The starting design is a nanobody, a small single-domain antibody, posed against a protein of the thioesterase superfamily from Thermoprotei. Three loops, CDR1 to CDR3, do much of the touching, and part of the framework between them also leans on the target. Everything here, structures and rankings alike, comes from computation; no experiment stands behind it. Residues are numbered sequentially along each chain.

Target sequence: MSIRVGLRREMDYVVSENDAPKFLLDKGVGVLSTPRMIALMEGNSKRLLDQFLGEEYTSVGIHVDVYHKAPAPVGSRVKFVSEIIEVKKNKVLFKVKCVLNDIVVGEGIHERAIVSWNKFIEHVKKIMGK

Starting nanobody sequence: QVQLVESGGGLAKPGGSLRLSCVATGTFYNIEVMGWYRQAPGKDRELVAEISSDRITNYADSVKGRFTISRDDAKNAVYLQMSDLKSEDTAVYYCNIFDDYGGGGFDISRTYWGQGTRVTVSS

In the starting pose, the binder's Glu50 (CDR2) forms salt bridges with target Arg9 and Arg47. Binder Phe106 and Ile108 (CDR3) lie against a greasy patch that includes target Phe120, while framework residues Tyr37, Arg45 and Trp113 meet target Gln51. This is the first working design, and each round changes two binder residues at once.

The first round pairs Arg110Ser with Tyr112Phe, both in CDR3. Arg110 hydrogen-bonds to the backbone of target Glu55 and rests on Trp117; Tyr112 only grazes Glu55. The variant is a far poorer predicted binder, so the working design stays. The model finds no placement it trusts, leaving no new contacts to read. Serine is too short to replace arginine's reach, which may contribute.

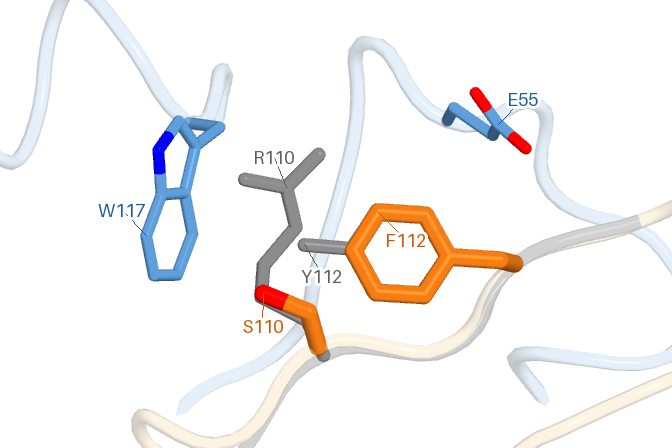
Arg110Ser and Tyr112Phe near target Glu55 and Trp117, with the variant laid onto the earlier pose; old side chains are gray, new ones orange and target residues blue. The close-ups each come from a single predicted structure, whose polar contacts are dashed; the text counts only contacts that most of the models share.

Next come Val33Tyr in CDR1 and Ile108Gly in CDR3. Val33 touches target Arg47, and Ile108 sits against Trp117 and Phe120. This pair ranks better and becomes the working design. Tyr33 now reaches Met11 as well as Arg47, while Gly108 keeps only a glancing contact with Trp117. Tyrosine's larger aromatic surface probably helps, though the round cannot separate it from the glycine. The binder's Asp107 now lies near target Glu42, two negative charges close together.

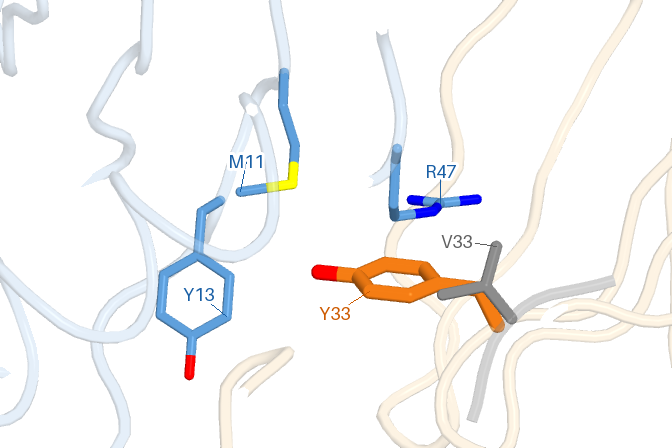
Val33Tyr beside target Met11, Tyr13 and Arg47.

The next round combines Phe98Ile and Tyr112Arg in CDR3. Phe98 covers target Lys46 and Arg47; Tyr112 brushes Glu55. Predicted affinity decreases, and the working design is kept. Ile98 holds on to Arg47 but not Lys46. Arg112 gains a salt bridge with Glu55, yet Asp107 loses Val60 and the backbone of Ser109 loses its hydrogen bond to Lys46. Those losses may outweigh the new charge pair.

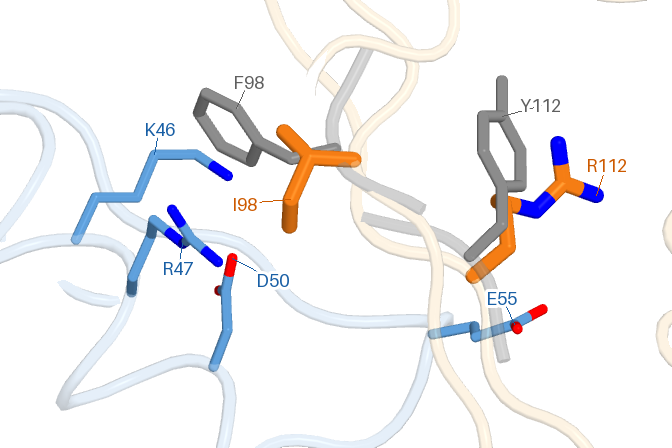
Phe98Ile and Tyr112Arg near target Lys46, Arg47, Asp50 and Glu55.

Position 98 changes again, this time as Phe98Leu, together with Gly105Tyr, also in CDR3. Phe98 still spans Lys46 and Arg47, and Gly105 lightly meets target Ala39. The ranking is about level, so the working design does not change. Leu98 keeps Arg47 alone, and Tyr105 finds no lasting partner on the target. Ser109 trades its backbone hydrogen bond to Lys46 for one from its side chain, which may help to balance the account.

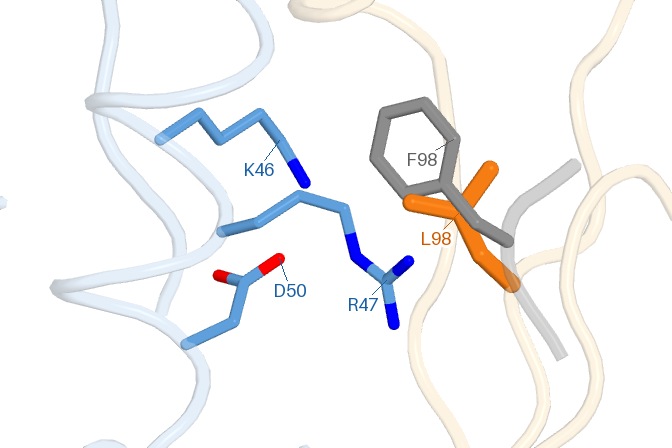
Phe98Leu near target Lys46, Arg47 and Asp50.

Phe98Trp and Arg110Asn follow. Phe98 has the same two neighbors, and Arg110 holds the Glu55 backbone and Trp117. Here the predicted gain is large, and the variant is the new working design. The binder settles into a somewhat different pose: Trp98 spans Met11, Gly43 and Arg47, Tyr33 hydrogen-bonds to the backbone of Asp12, and Asn110 only skims Lys46. Tryptophan's broad aromatic face is a likely contributor, but the two substitutions were never tested apart.

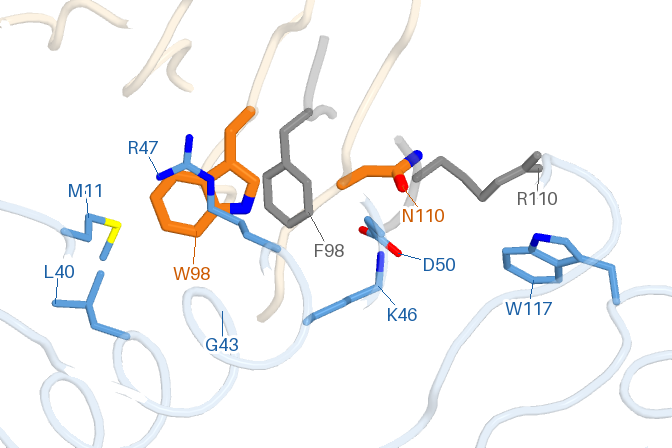
Phe98Trp and Arg110Asn near target Met11, Leu40, Gly43, Lys46, Arg47, Asp50 and Trp117.

The following round makes two small trims, Asn58Ala in CDR2 and Gly103Ala in CDR3. In the current pose Asn58 has no lasting contact with the target, and Gly103 passes lightly by Asn18 and Arg36. The result is a near tie, and the working design remains. Ala58 is equally idle and Ala103 repeats the light touch, while Asn110 picks up a hydrogen bond to Lys46. With so little at stake at either position, little change is unsurprising.

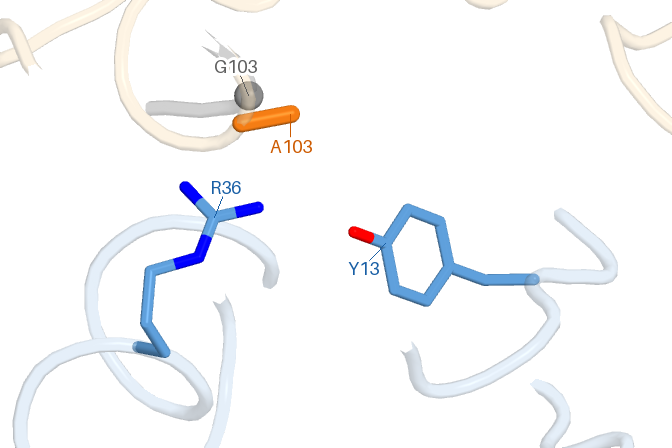
Gly103Ala near target Tyr13 and Arg36.

Trp98Lys and Asp107Gln are next, both in CDR3. Trp98 lies across Met11, Gly43 and Arg47; Asp107 has no stable contact in this pose. The pair ranks far worse and is not carried forward. No reliable pose emerges. Lysine gives up the aromatic surface and sets a positive charge near target Arg47, a plausible source of trouble.

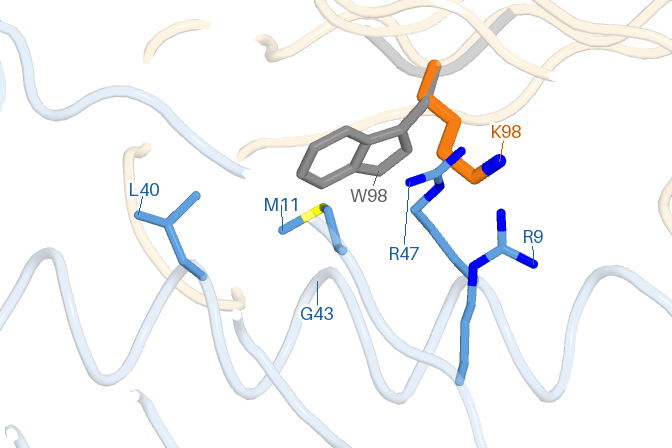
Trp98Lys near target Arg9, Met11, Leu40, Gly43 and Arg47, with the variant laid onto the earlier pose.

Now Tyr33Leu in CDR1 joins Asp54Arg in CDR2. Tyr33 touches Met11 and Arg47 and hydrogen-bonds to the Asp12 backbone; Asp54 rests against target Val14. Predicted affinity decreases sharply, leaving the working design in place. Leu33 keeps both side-chain neighbors but, without a hydroxyl, loses the hydrogen bond. Arg54 still meets Val14. The missing polar contact may matter, though arginine's part is unresolved.

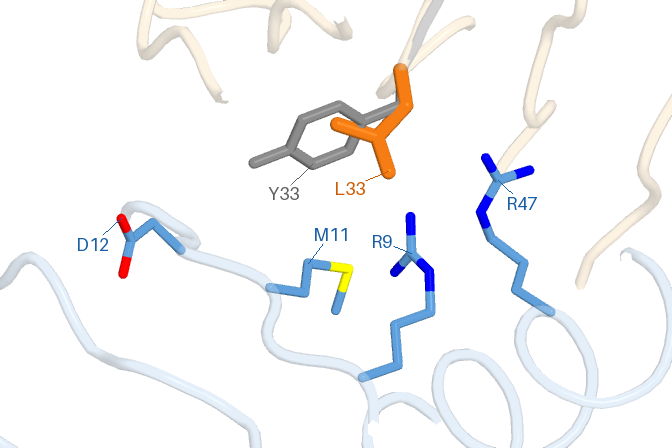
Tyr33Leu near target Arg9, Met11, Asp12 and Arg47.

Two tyrosines enter CDR2 together: Glu50Tyr and Asp54Tyr. Glu50 bridges target Arg9 and Arg47, while Asp54 lies against Val14. This is a far poorer predicted binder, and the working design holds. The model again offers no dependable pose. Tyrosine cannot replace glutamate's negative charge between two arginines, which is probably costly.

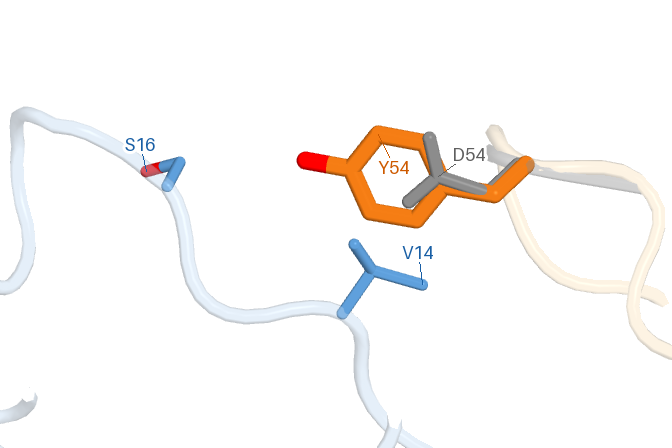
Asp54Tyr near target Val14 and Ser16, with the variant laid onto the earlier pose.

Tyr33Val and Trp98Tyr alter two neighbors of target Met11 and Arg47 at once. Tyr33 also bonds to the Asp12 backbone, and Trp98 also covers Gly43. The predicted loss is large, so neither substitution is kept. No trustworthy contacts can be read. Both new side chains are smaller, and valine has no hydroxyl, so lost surface and polarity are reasonable suspects.

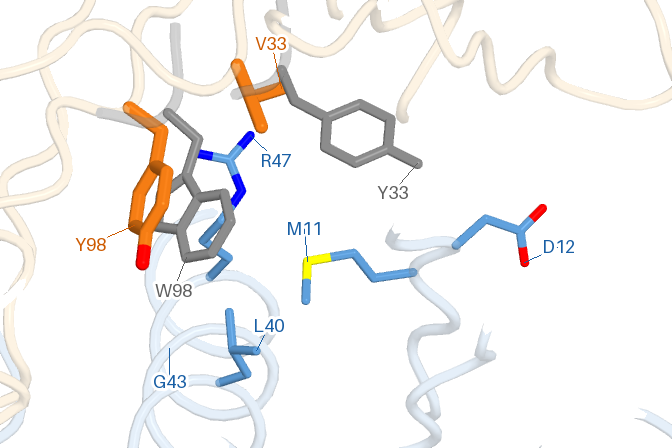
Trp98Tyr and Tyr33Val near target Met11, Asp12, Leu40, Gly43 and Arg47.

The CDR3 pair Asp107Ser and Ser109Gly comes next. Asp107 has no stable contact, and Ser109 slightly touches Gly43. The variant ranks better and takes over as the working design. The backbone of Ser107 now hydrogen-bonds to target Arg112, Gly109 grazes Lys46, and Phe106 settles on Val60 and Phe120. Removing a negative charge from a loop that runs near Glu42 may ease the fit.

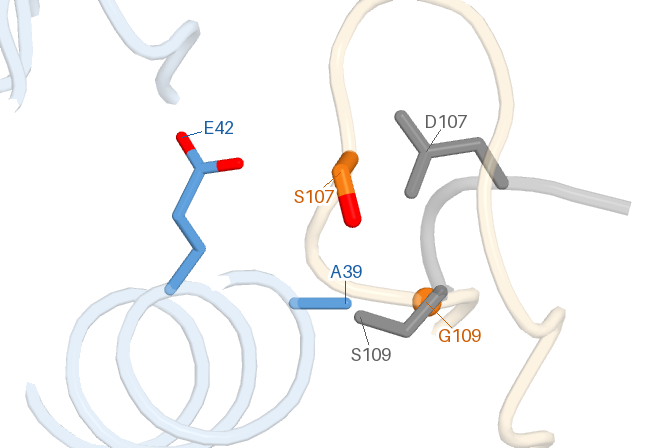
Asp107Ser and Ser109Gly near target Ala39 and Glu42, with the old binder laid onto the new pose.

Asp54Pro in CDR2 is paired with Gly108Arg in CDR3. Asp54 touches Val14; Gly108 skirts Glu42, Gly43 and Lys46. The outcome is a much worse ranking, and the working design stands. Pro54 keeps Val14, but Arg108 finds no lasting contact, and Trp98 loses Met11. A long charged side chain probably fits poorly where glycine passes so close.

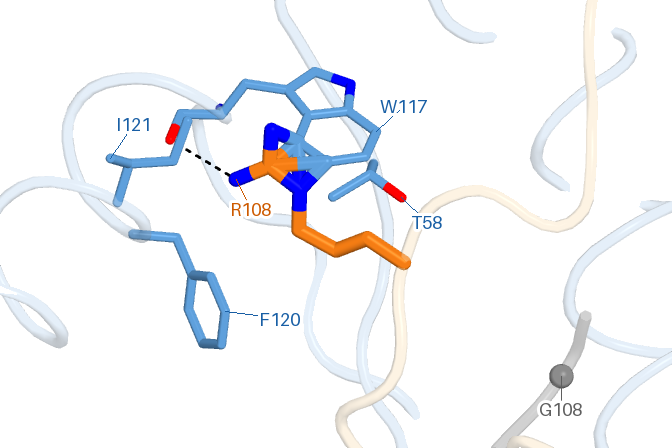
Gly108Arg near target Thr58, Trp117, Phe120 and Ile121, with the old binder laid onto the new pose.

Gly108Asp then appears alongside Asn58Ile. Gly108 has the same light contacts as before, and Asn58 has none that last. Again predicted affinity falls far, and the working design is unchanged. Asp108 does form a salt bridge with target Arg112, but it also presses against the negative Glu42, while Trp98 loses Met11 and Phe106 loses Val60. The new salt bridge apparently does not cover those costs.

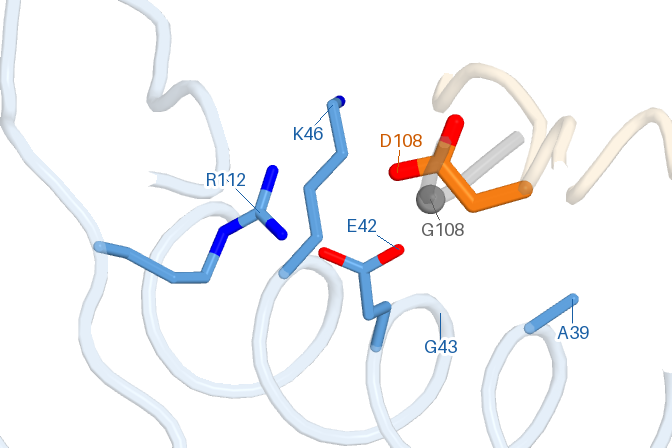
Gly108Asp near target Ala39, Glu42, Gly43, Lys46 and Arg112.

Asp100Glu and Ser107Gly are both in CDR3. Asp100 forms a salt bridge with target Arg36, and the backbone of Ser107 hydrogen-bonds to Arg112. The variant is roughly the equal of the working design, which is retained. Glu100 preserves the salt bridge and adds contact with Leu40. Gly107 loses its hydrogen bond, but Gly109 gains a backbone one to Lys46. Keeping the charge at position 100 fits the small effect.

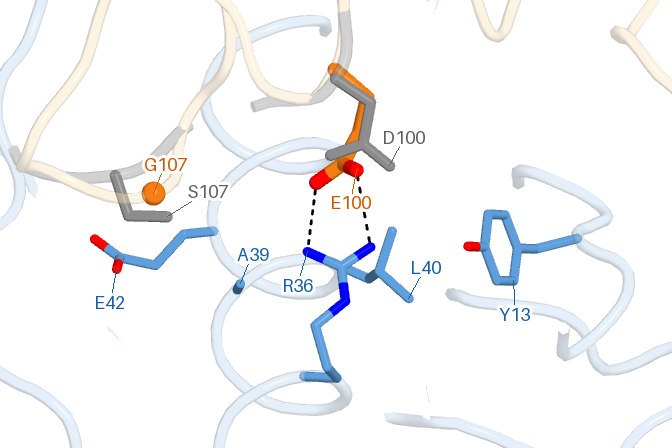
Asp100Glu and Ser107Gly near target Tyr13, Arg36, Ala39, Leu40 and Glu42.

Asp54Ser and Gly102Asp span CDR2 and CDR3. Asp54 lies on Val14, and Gly102 slightly touches Arg36. The ranking hardly moves, and the working design is not replaced. Ser54 still meets Val14, while Asp102 makes no lasting contact. Serine is small and polar like the residue it replaces, consistent with a quiet result.

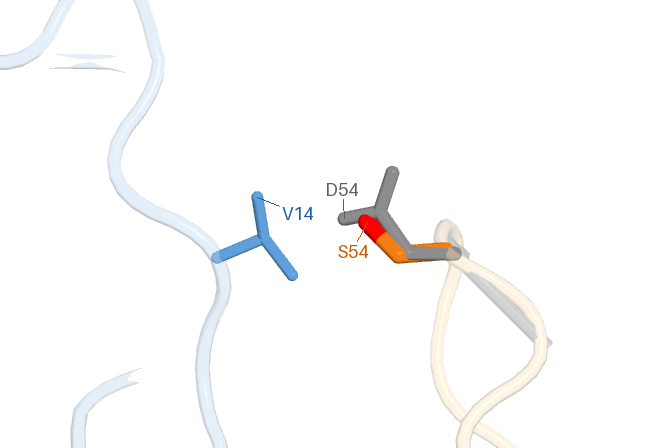
Asp54Ser near target Val14.

The overall best is therefore the design that introduced Asp107Ser and Ser109Gly. It also carries Val33Tyr, Phe98Trp, Ile108Gly and Arg110Asn, and ranks far better than the start.

Final nanobody sequence: QVQLVESGGGLAKPGGSLRLSCVATGTFYNIEYMGWYRQAPGKDRELVAEISSDRITNYADSVKGRFTISRDDAKNAVYLQMSDLKSEDTAVYYCNIWDDYGGGGFSGGNTYWGQGTRVTVSS

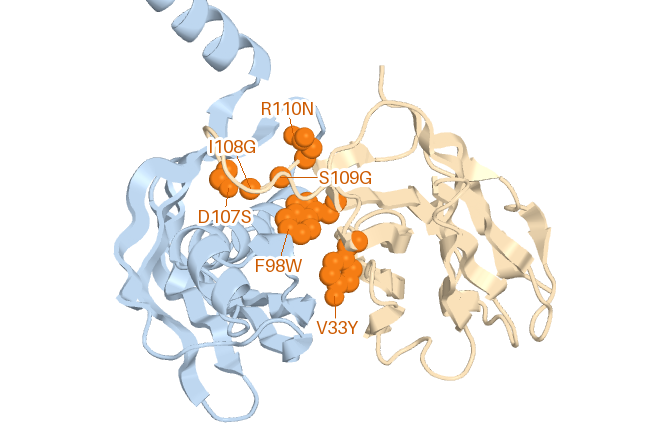
The whole final complex, with the target pale blue, the binder pale orange and the side chains that differ from the start shown as orange spheres.

What does this target want from a binder? The predictions favor broad aromatics over the surface formed by target Met11, Gly43 and Arg47. Trp98 is in the best design, and tyrosine or lysine there came with large predicted losses, though always beside a second substitution. Tyr33 adds surface and a polar bond to the Asp12 backbone; leucine and valine, also tested in pairs, fared far worse.

Negative charge suits the arginines. Glu50 faces Arg9 and Arg47, and its one replacement, again in a pair, ranked far worse. At position 100, aspartate and glutamate both reach Arg36 and look interchangeable.

Near target Glu42, the CDR3 loop seems to prefer small, uncharged residues: serine or glycine at 107, and glycine at 108, where arginine and aspartate both appeared in much poorer variants. Phe106 supplies the greasy contact with Val60 and Phe120. Position 54, against Val14, accepts serine, while arginine, tyrosine and proline all came in losing pairs. Position 110 is less clear: asparagine arrived with a large gain and serine with a large loss, each in company.

The predictions therefore favor keeping the aromatic pair and the acidic contacts, keeping the loop near Glu42 slim, and not counting on one new salt bridge to pay for contacts lost elsewhere.